# Antibody substitutions at the surface of lambda Cro

The target is regulatory protein Cro of Escherichia phage lambda: MEQRITLKDYAMRFGQTKTAKDLGVYQSAINKAIHAGRKIFLTINADGSVYAEEVKPFPSNKKTTA

The starting antibody Fv, numbered sequentially along each chain, is: VH: EVQLVQSGAEVKKPGESLKISCKGSGYNFTDHPIGWVRQMPGKGLEWMGMINPKDSSTYYSEKFKVQVTISADKSISTAYLQWSSLKASDTAMYYCARFPIGLGSTTAYWGQGTLVTVSS VL: DIVMTQTPLSLSVTPGQPASISCRSSQSVQLTKGLTFLHWYLQKPGQSPQLLIYEASNRASGVPDRFSGSGSGTDFTLKISRVEAEDVGVYYCMQDFQSPWTFGQGTKVEIK

Backbone model:
Amino acid sequence: MEQRITLKDYAMRFGQTKTAKDLGVYQSAINKAIHAGRKIFLTINADGSVYAEEVKPFPSNKKTTA
Amino acid sequence: EVQLVQSGAEVKKPGESLKISCKGSGYNFTDHPIGWVRQMPGKGLEWMGMINPKDSSTYYSEKFKVQVTISADKSISTAYLQWSSLKASDTAMYYCARFPIGLGSTTAYWGQGTLVTVSS
Amino acid sequence: DIVMTQTPLSLSVTPGQPASISCRSSQSVQLTKGLTFLHWYLQKPGQSPQLLIYEASNRASGVPDRFSGSGSGTDFTLKISRVEAEDVGVYYCMQDFQSPWTFGQGTKVEIK
């Protein structure tokens, strides 16, 4: 069964420079996303390419408790 | 050759602070994260957390997140584990380690361990 | 957290006999067949841990070929084809797939 890895765990293992190259972004974007705690998950395809998805809450704003 | 050399054994009382060190040599210190592992007397290994010296990012096991601080000084190739207020339950052996991760790494290096004894 | 469960927790082995240690993870630690985040360490008495097997099946440098690792997904095995006196110690499986990284409970191997 295939398992997805978080952006943070991928970058921790493979380095931010390789992660940025694999996703087609600047290293600074990787660092910012990790620092902000964004919930981004990577899938590694059979050919070695990587695909990323971000999980966000729905709804995007939580109701205030009353 | 790659070496991780830790600071010497410590005997402390509850409530005291402590900072132990792990100096890396024989490699470019910023190229490899350093982790900390606890081993309580007679018990198994517990990963506490790690630091990437290149960007100072830290990762903690939730169990240890508020109990210790992990840091590094890359100018002297040294990682640190510190407590602001020790408890008797902190008595353990503490290892630093360079795990087989990162750029092409297929081996691990472990420090010799720092025994911390906390007793009243 | 990914829980790593080792069985047995203790082995007493006659020298020259095989030994087998199982490690099961609470969720997959494998992305693909070539990317398995499962490693085996040995801690000999009075020593720091040392890497035996990385990525489920690859022997670390200097590790004798009597040690072998296998498995995938959630089920992994370390085998020692012929246990020698120098093989005594505690064996740990470890995952670095997901933070926090976690070890199994350890399997103590002794010579009887």
């Amino acid at each position: 069964m295939e398992q997805r890895i978080t952006l943070k765990d991928y970058a921790m293992r493979f380095g931010q420079t390789k992660t940025a190259k694999d996703l087609g972004v600047y290293q600074s974007a990787i660092n910012k996303a990790i620092h902000a705690g964004r919930k981004i998950f990577l899938t590694i395809n059979a050919d070695g390419s990587v695909y990323a998805e971000e999980v966000k809450p729905f709804p995007s704003n939580k109701k205030t408790t009353a | 050759e790659v070496q991780l050399v830790q600071s010497g054994a410590e005997v402390k009382k509850p409530g005291e602070s402590l900072k132990i060190s792990c100096k890396g040599s024989g490699y470019n210190f910023t190229d490899h994260p350093i982790g900390w592992v606890r081993q309580m007397p007679g018990k198994g290994l517990e990963w506490m957390g790690m630091i990437n010296p290149k960007d100072s990012s830290t990762y903690y096991s939730e169990k240890f997140k508020v109990q210790v601080t992990i840091s590094a000084d890359k100018s002297i190739s040294t990682a640190y584990l510190q407590w602001s207020s020790l408890k008797a339950s902190d008595t353990a052996m503490y290892y630093c380690a360079r795990f087989p991760i990162g750029l092409g790494s297929t081996t691990a290096y472990w420090g010799q361990g720092t025994l911390v004894t906390v007793s009243s | 957290d990914i829980v790593m469960t080792q069985t047995p927790l203790s082995l007493s082995v006659t020298p020259g006999q095989p030994a087998s240690i199982s490690c099961r993870s609470s969720q997959s630690v494998q992305l693909t067949k070539g990317l398995t985040f499962l490693h085996w360490y040995l801690q000999k008495p009075g020593q720091s841990p040392q890497l035996l097997i990385y990525e489920a099946s690859n022997r670390a440098s200097g590790v004798p070929d009597r040690f072998s690792g296998s498995g995938s997904g959630t089920d992994f095995t370390l085998k020692i084809s012929r246990v020698e006196a120098e093989d005594v110690g505690v064996y740990y499986c470890m995952q670095d797939f997901q933070s926090p990284w976690t070890f199994g409970q350890g399997t103590k191997v002794e010579i009887k």

All structures and outcomes here are computed predictions, untested by experiment.

## The light-chain face and target R13

The first candidate combines light-chain L31Q, F37S and W101I, and the prediction flags a possible affinity loss. Originally, light-chain L31 lies against target Q3, R4, I5 and I44, F37 against target I5 and R13, and W101 against target M12. The altered complex has no dependable geometry. Lost nonpolar surface is a plausible cause, though no single substitution can be blamed.

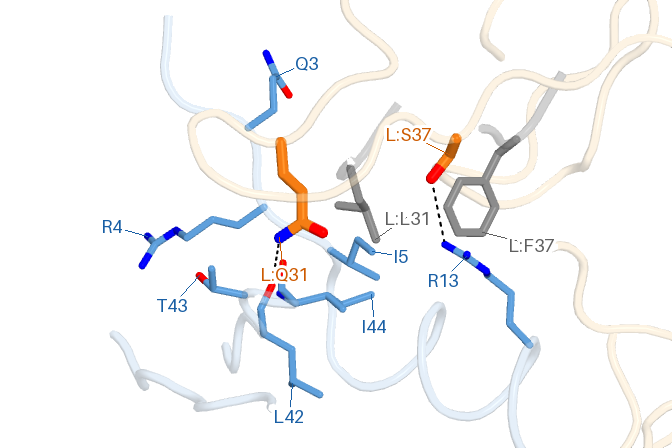
Light-chain L31Q and F37S near target I5, R13 and I44, with old side chains gray, new ones orange and target residues blue. These views use one predicted model apiece and draw its polar contacts as dashes; the text counts only contacts that most of the models share.

Following heavy-chain I101P, the binder is expected to hold Cro about as tightly as the incumbent, still the starting design. The isoleucine rests on target R13, but the proline variant cannot be placed reliably, so the tolerance goes unexplained. Isoleucine stays.

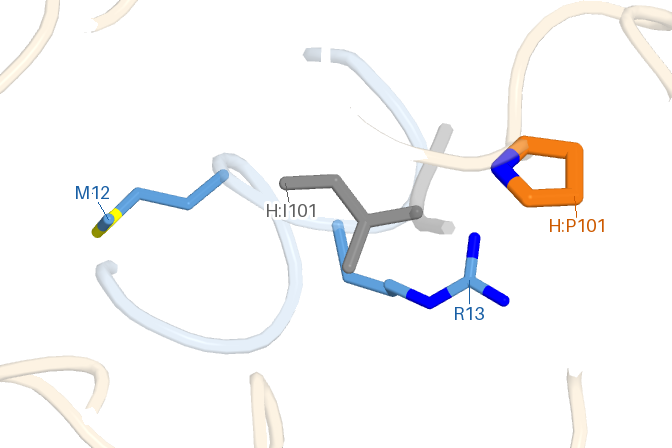
Heavy-chain I101P beside target M12 and R13.

Predicted affinity after light-chain D96Q stands above that of the incumbent, and the substitution is carried forward. Aspartate forms a salt bridge with target R13, whereas glutamine only grazes it; elsewhere, heavy-chain D55 gains contact with target Q16. Burying a charge strips away favorable interactions with water, and this salt bridge may not repay that cost.

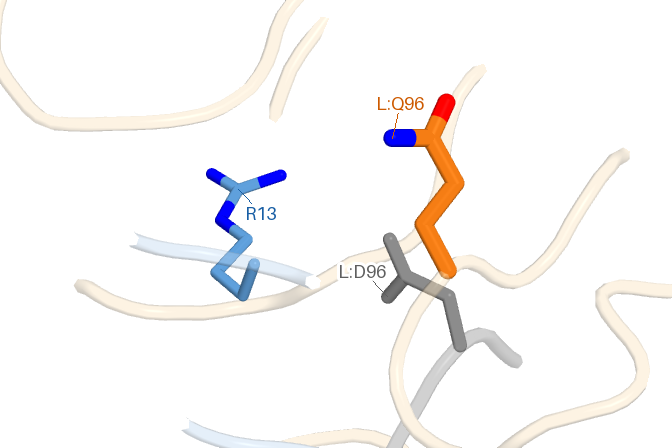
Light-chain D96Q beside target R13.

## The third CDR loops and target D9 to F14

Light-chain W101Y is flagged for a possible loss of modelled affinity and is discarded. Both rings pack against target M12. Heavy-chain K54, D55 and S57 gain contacts around target Q16 and T17, while light-chain L31 leaves target I44. The larger indole may cover the methionine better, although the contacts alone do not establish this.

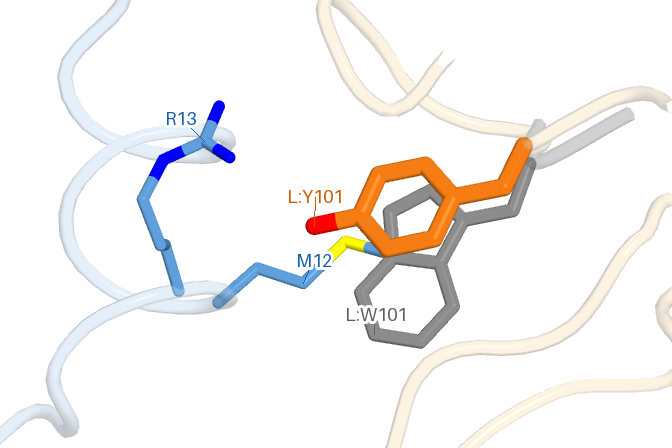
Light-chain W101Y beside target M12 and R13.

With heavy-chain I101K, the binder is predicted to bind about as tightly as the incumbent, which is retained. Packing on target R13 fades to a slight touch on R13 and F14. New hydrogen bonds, from heavy-chain K54 to target T17 and heavy-chain D55 to target Q16, may compensate.

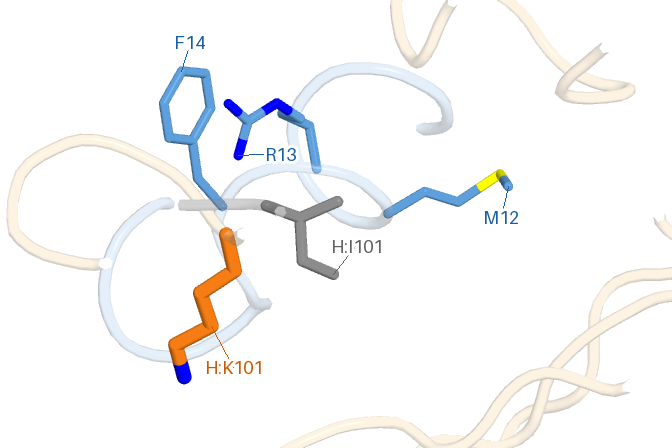
Heavy-chain I101K with target M12, R13 and F14.

Computed affinity after light-chain F97L and Q98S is about level with the incumbent's, and neither is kept. Both original residues only skim Cro, whereas leucine packs on target I5 and serine hydrogen-bonds to target D9. Light-chain L35 also meets target I44, while heavy-chain D55 loses its packing on target Q16. Closer local contact brings no evident net benefit.

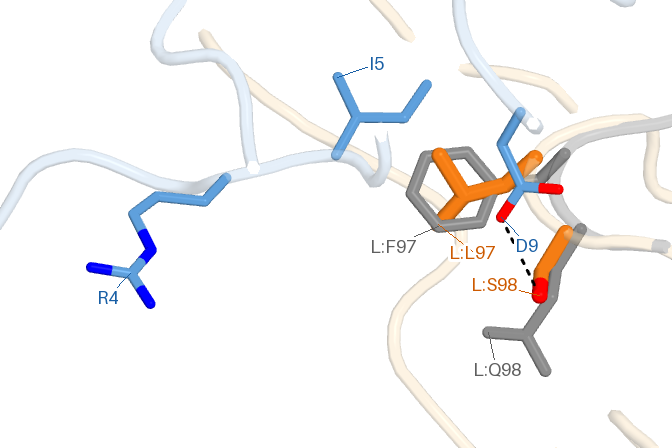
Light-chain F97L and Q98S with target R4, I5 and D9.

Pairing heavy-chain I101K with light-chain W101Y raises a flag for a possible drop in predicted affinity. The original side chains pack on target R13 and M12, respectively, and the new arrangement is uncertain. The single substitutions point to the tyrosine as the likelier liability.

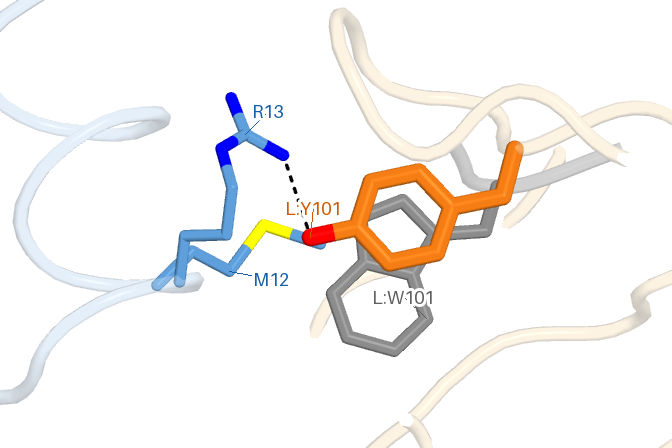
Light-chain W101Y in the paired candidate, with target M12 and R13.

Following heavy-chain S57Q and G102I with light-chain W101Y, binding is expected to be weaker than the incumbent's. The serine and glycine lie at the fringe, near target Q16 and target R13 and F14, respectively, and no trustworthy pose emerges for their replacements. Isoleucine could restrict the loop, but losing the tryptophan over target M12 is already unfavorable alone.

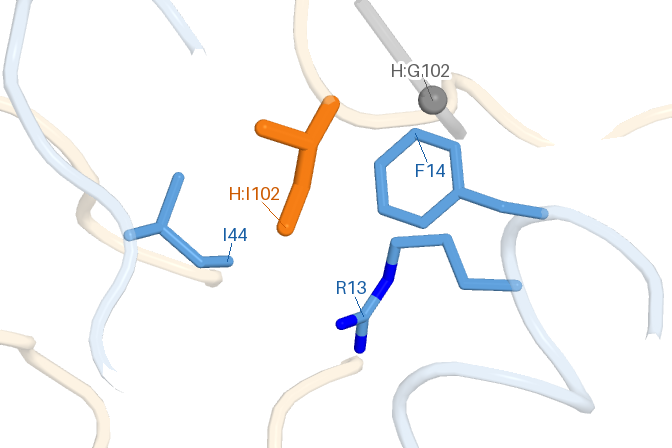
Heavy-chain G102I with target R13, F14 and I44, the old binder superposed on the new pose.

## CDR-L1, CDR-H2 and the flanks of the site

Modelled affinity after light-chain F37W stands roughly level with that of the incumbent, so phenylalanine remains. Tryptophan keeps the contact with target R13 and reaches target I5 as the pose shifts. Heavy-chain N52 gains hydrogen bonds to the backbone of target M12 and R13, but light-chain L31 loses target Q3 and I44. The larger ring appears to trade one set of contacts for another.

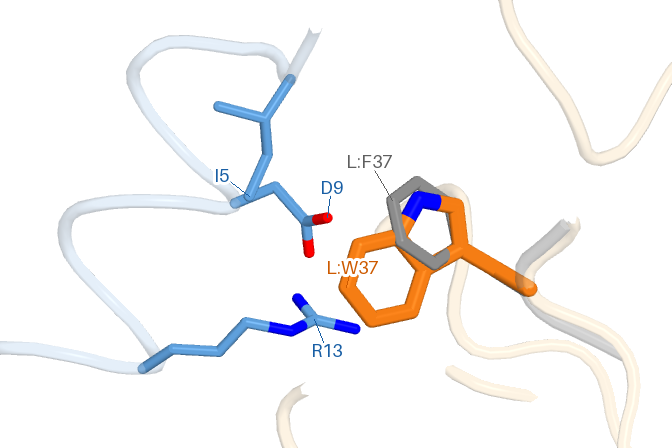
Light-chain F37W with target I5, D9 and R13, the old binder superposed on the new pose.

For heavy-chain S57Q and Y59F, the prediction flags a possible affinity loss. Glutamine turns a glancing contact with target Q16 into a hydrogen bond, phenylalanine preserves the packing on target K8 and M12, and further contacts appear elsewhere. These changes do not explain the decline, and removal of the tyrosine hydroxyl cannot be separated from addition of the glutamine.

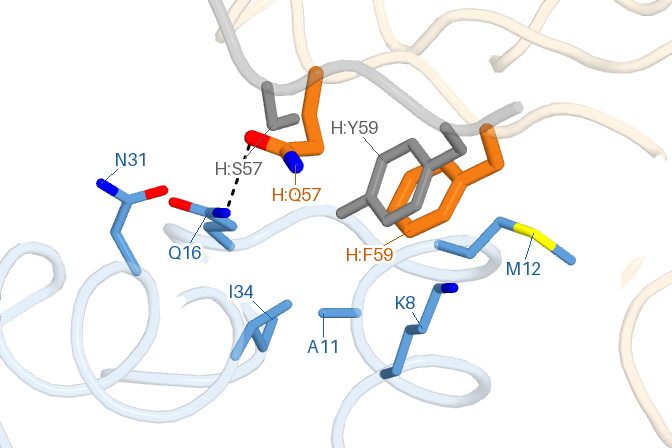
Heavy-chain Y59F and S57Q with target K8, M12 and Q16.

Following light-chain Q30L, the binder is predicted to bind more tightly, and it becomes the incumbent. Glutamine scarcely reaches target Q3; leucine packs on target M1 and E2, and its backbone hydrogen-bonds to that of target Q3. Light-chain T32 bonds to target E2, and light-chain S28 replaces L31 against target Q3. A nonpolar side chain may help this loop settle along Cro's amino terminus.

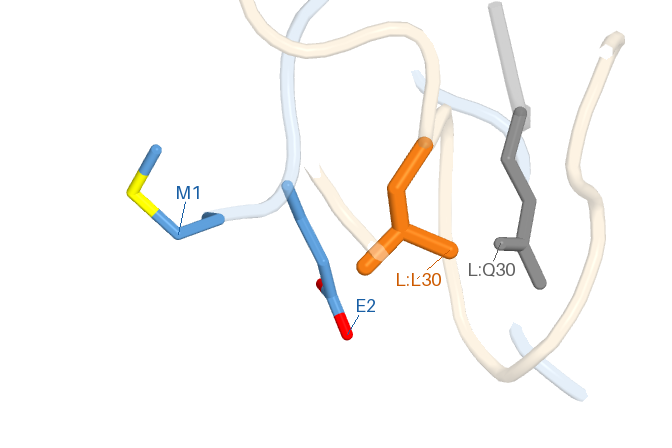
Light-chain Q30L with target M1 and E2.

Predicted affinity after heavy-chain I101M with light-chain F37L and F97L exceeds the incumbent's, and all three are adopted. Methionine keeps the packing on target R13 and adds a backbone hydrogen bond to it. Light-chain L37 also stays on target R13, while L97 loosens the contact with target Q3. Heavy-chain S57 and Y59 newly engage target Q16. Smaller light-chain residues may let the heavy chain sit closer, but the credit cannot be divided.

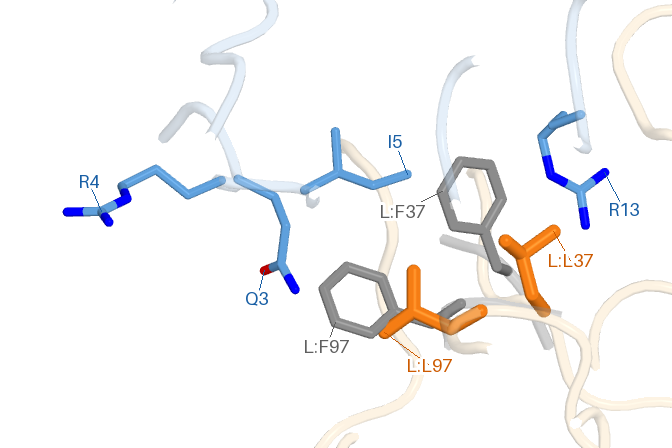
Light-chain F97L and F37L with target Q3, R4, I5 and R13.

## The loops surrounding target D9, M12 and R13

Heavy-chain Y59E with light-chain Q98R and S99W is flagged for a large predicted loss of affinity. In the incumbent, the tyrosine lies on target K8 and M12 and hydrogen-bonds to target Q16. The glutamine brushes target D9, while the serine bonds to it through the backbone and touches target M12. The candidate's pose is unresolved; removing an aromatic platform and crowding a close backbone approach could both contribute.

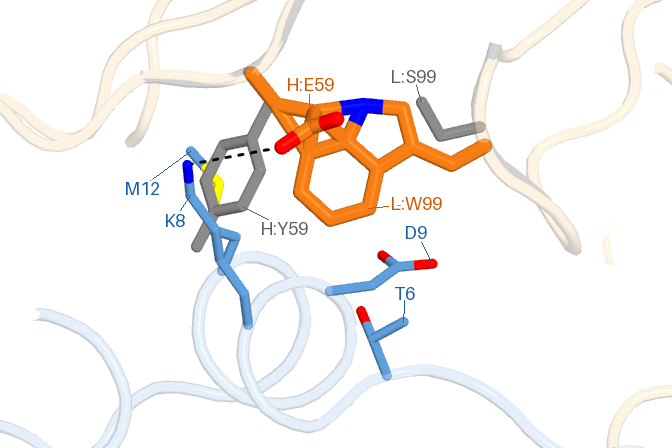
Light-chain S99W and heavy-chain Y59E with target K8, D9 and M12, the old binder superposed on the new pose.

With heavy-chain M101D and light-chain Q98Y, the binder is expected to hold Cro more tightly than the incumbent, and both are carried forward. Aspartate gives up methionine's close contact with target R13, and tyrosine, like glutamine, stays marginal near target D9. Heavy-chain G102 now makes a backbone-to-backbone hydrogen bond with target R13, while light-chain Q96 loses its bond to that residue. Negative charge near the arginine may help, though neither substitution is tested alone.

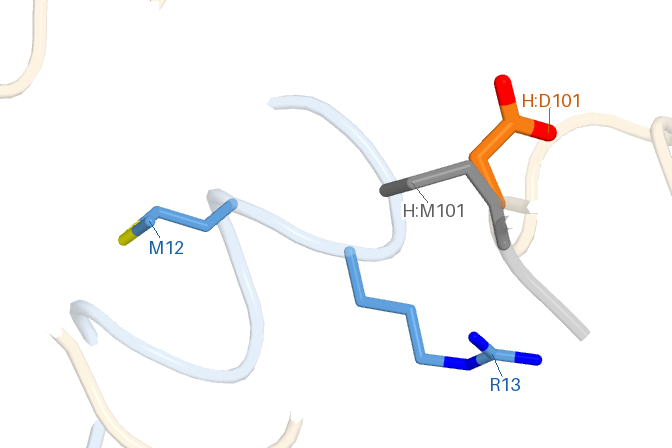
Heavy-chain M101D beside target M12 and R13.

Computed affinity after heavy-chain H32Y, S57D and D101K falls far below the incumbent's. Beforehand, the histidine has no consistent contact, the serine packs on target Q16, and the aspartate just reaches target R13. No reliable structure shows what follows. Charge reversal near the arginine is a possible cause, but lysine was tolerated in place of isoleucine, so the other substitutions or the changed surroundings may matter.

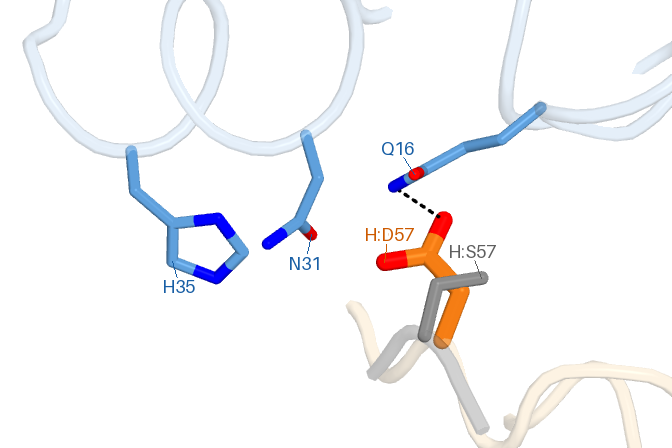
Heavy-chain S57D with target Q16, N31 and H35.

## The margins of CDR-H3 and CDR-L1

On heavy-chain F99R, the prediction flags a large affinity loss. Phenylalanine makes no persistent contact with Cro, and the arginine variant cannot be positioned with confidence. The effect is presumably indirect: the ring may support the loop or the junction of the two chains, where a charge would fit poorly.

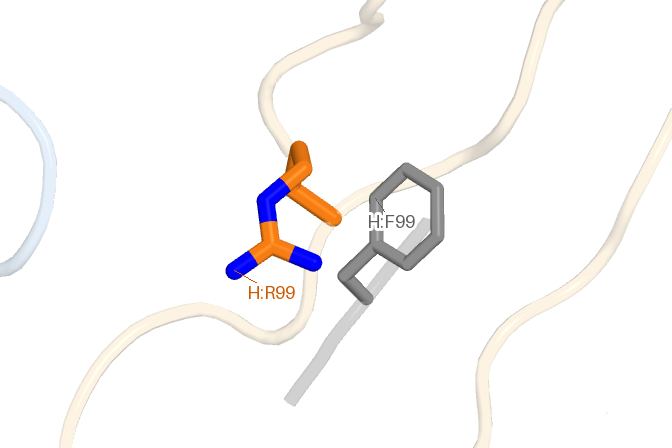
Heavy-chain F99R, with no target residue close enough to be drawn.

Following light-chain K33M, the binder is predicted to bind about as tightly as the incumbent, and lysine is kept. Lysine has no stable partner on Cro, whereas methionine makes a backbone hydrogen bond to target E2. Light-chain L30 also packs on target E2 and light-chain Y98 bonds to target Q3, but these peripheral additions seem to contribute little.

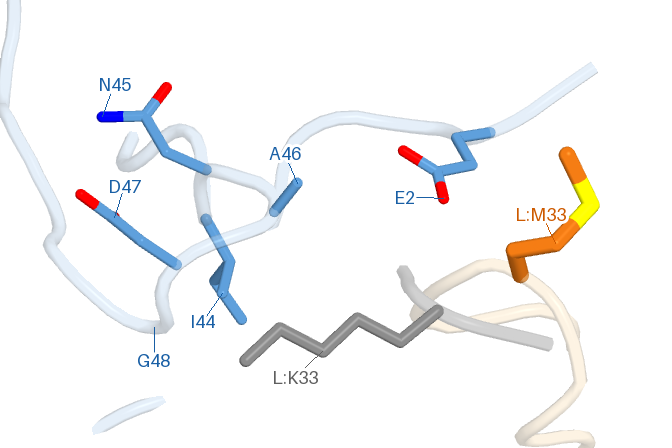
Light-chain K33M with target E2 and I44 to G48.

## What Cro asks of a binder

The best design overall carries heavy-chain I101D and light-chain Q30L, F37L, D96Q, F97L and Q98Y: VH: EVQLVQSGAEVKKPGESLKISCKGSGYNFTDHPIGWVRQMPGKGLEWMGMINPKDSSTYYSEKFKVQVTISADKSISTAYLQWSSLKASDTAMYYCARFPDGLGSTTAYWGQGTLVTVSS VL: DIVMTQTPLSLSVTPGQPASISCRSSQSVLLTKGLTLLHWYLQKPGQSPQLLIYEASNRASGVPDRFSGSGSGTDFTLKISRVEAEDVGVYYCMQQLYSPWTFGQGTKVEIK

Its predicted binding is far better than that of the starting design, and its modelled interface is moderately confident.

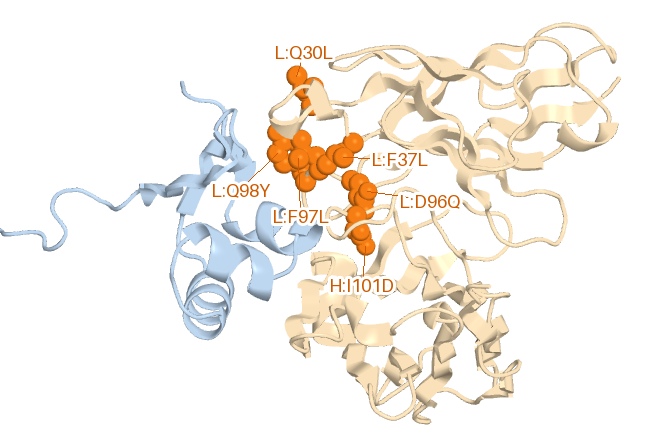
The whole final complex, with the target pale blue, the binder pale orange and side chains that differ from the start as orange spheres.

The predictions favor a largely nonpolar enclosure for target M12, formed by heavy-chain W47, M50 and Y59 with light-chain W101. Beside it, the small light-chain S99 offers its backbone to target D9. Light-chain leucines 31 and 97 cover target I5, the former also reaching target I44, and heavy-chain L103 meets target F14. The polar heavy-chain residues D55, S57 and Y59 engage target Q16. Leucine is also favored at light-chain 30, although its amino-terminal contacts are not prominent in the final model.

Around target R13, the preferred design uses leucine packing from light-chain 37 and a backbone hydrogen bond from heavy-chain G102, with neutral glutamine outperforming a salt-bridging aspartate at light-chain 96. Heavy-chain 101 accepts varied side chains, with aspartate in the best combination.

The predictions argue most directly against tyrosine at light-chain 101 and arginine at heavy-chain 99. They also discourage replacing heavy-chain S57, Y59 or G102, or enlarging light-chain S99, although that evidence comes only from combined substitutions.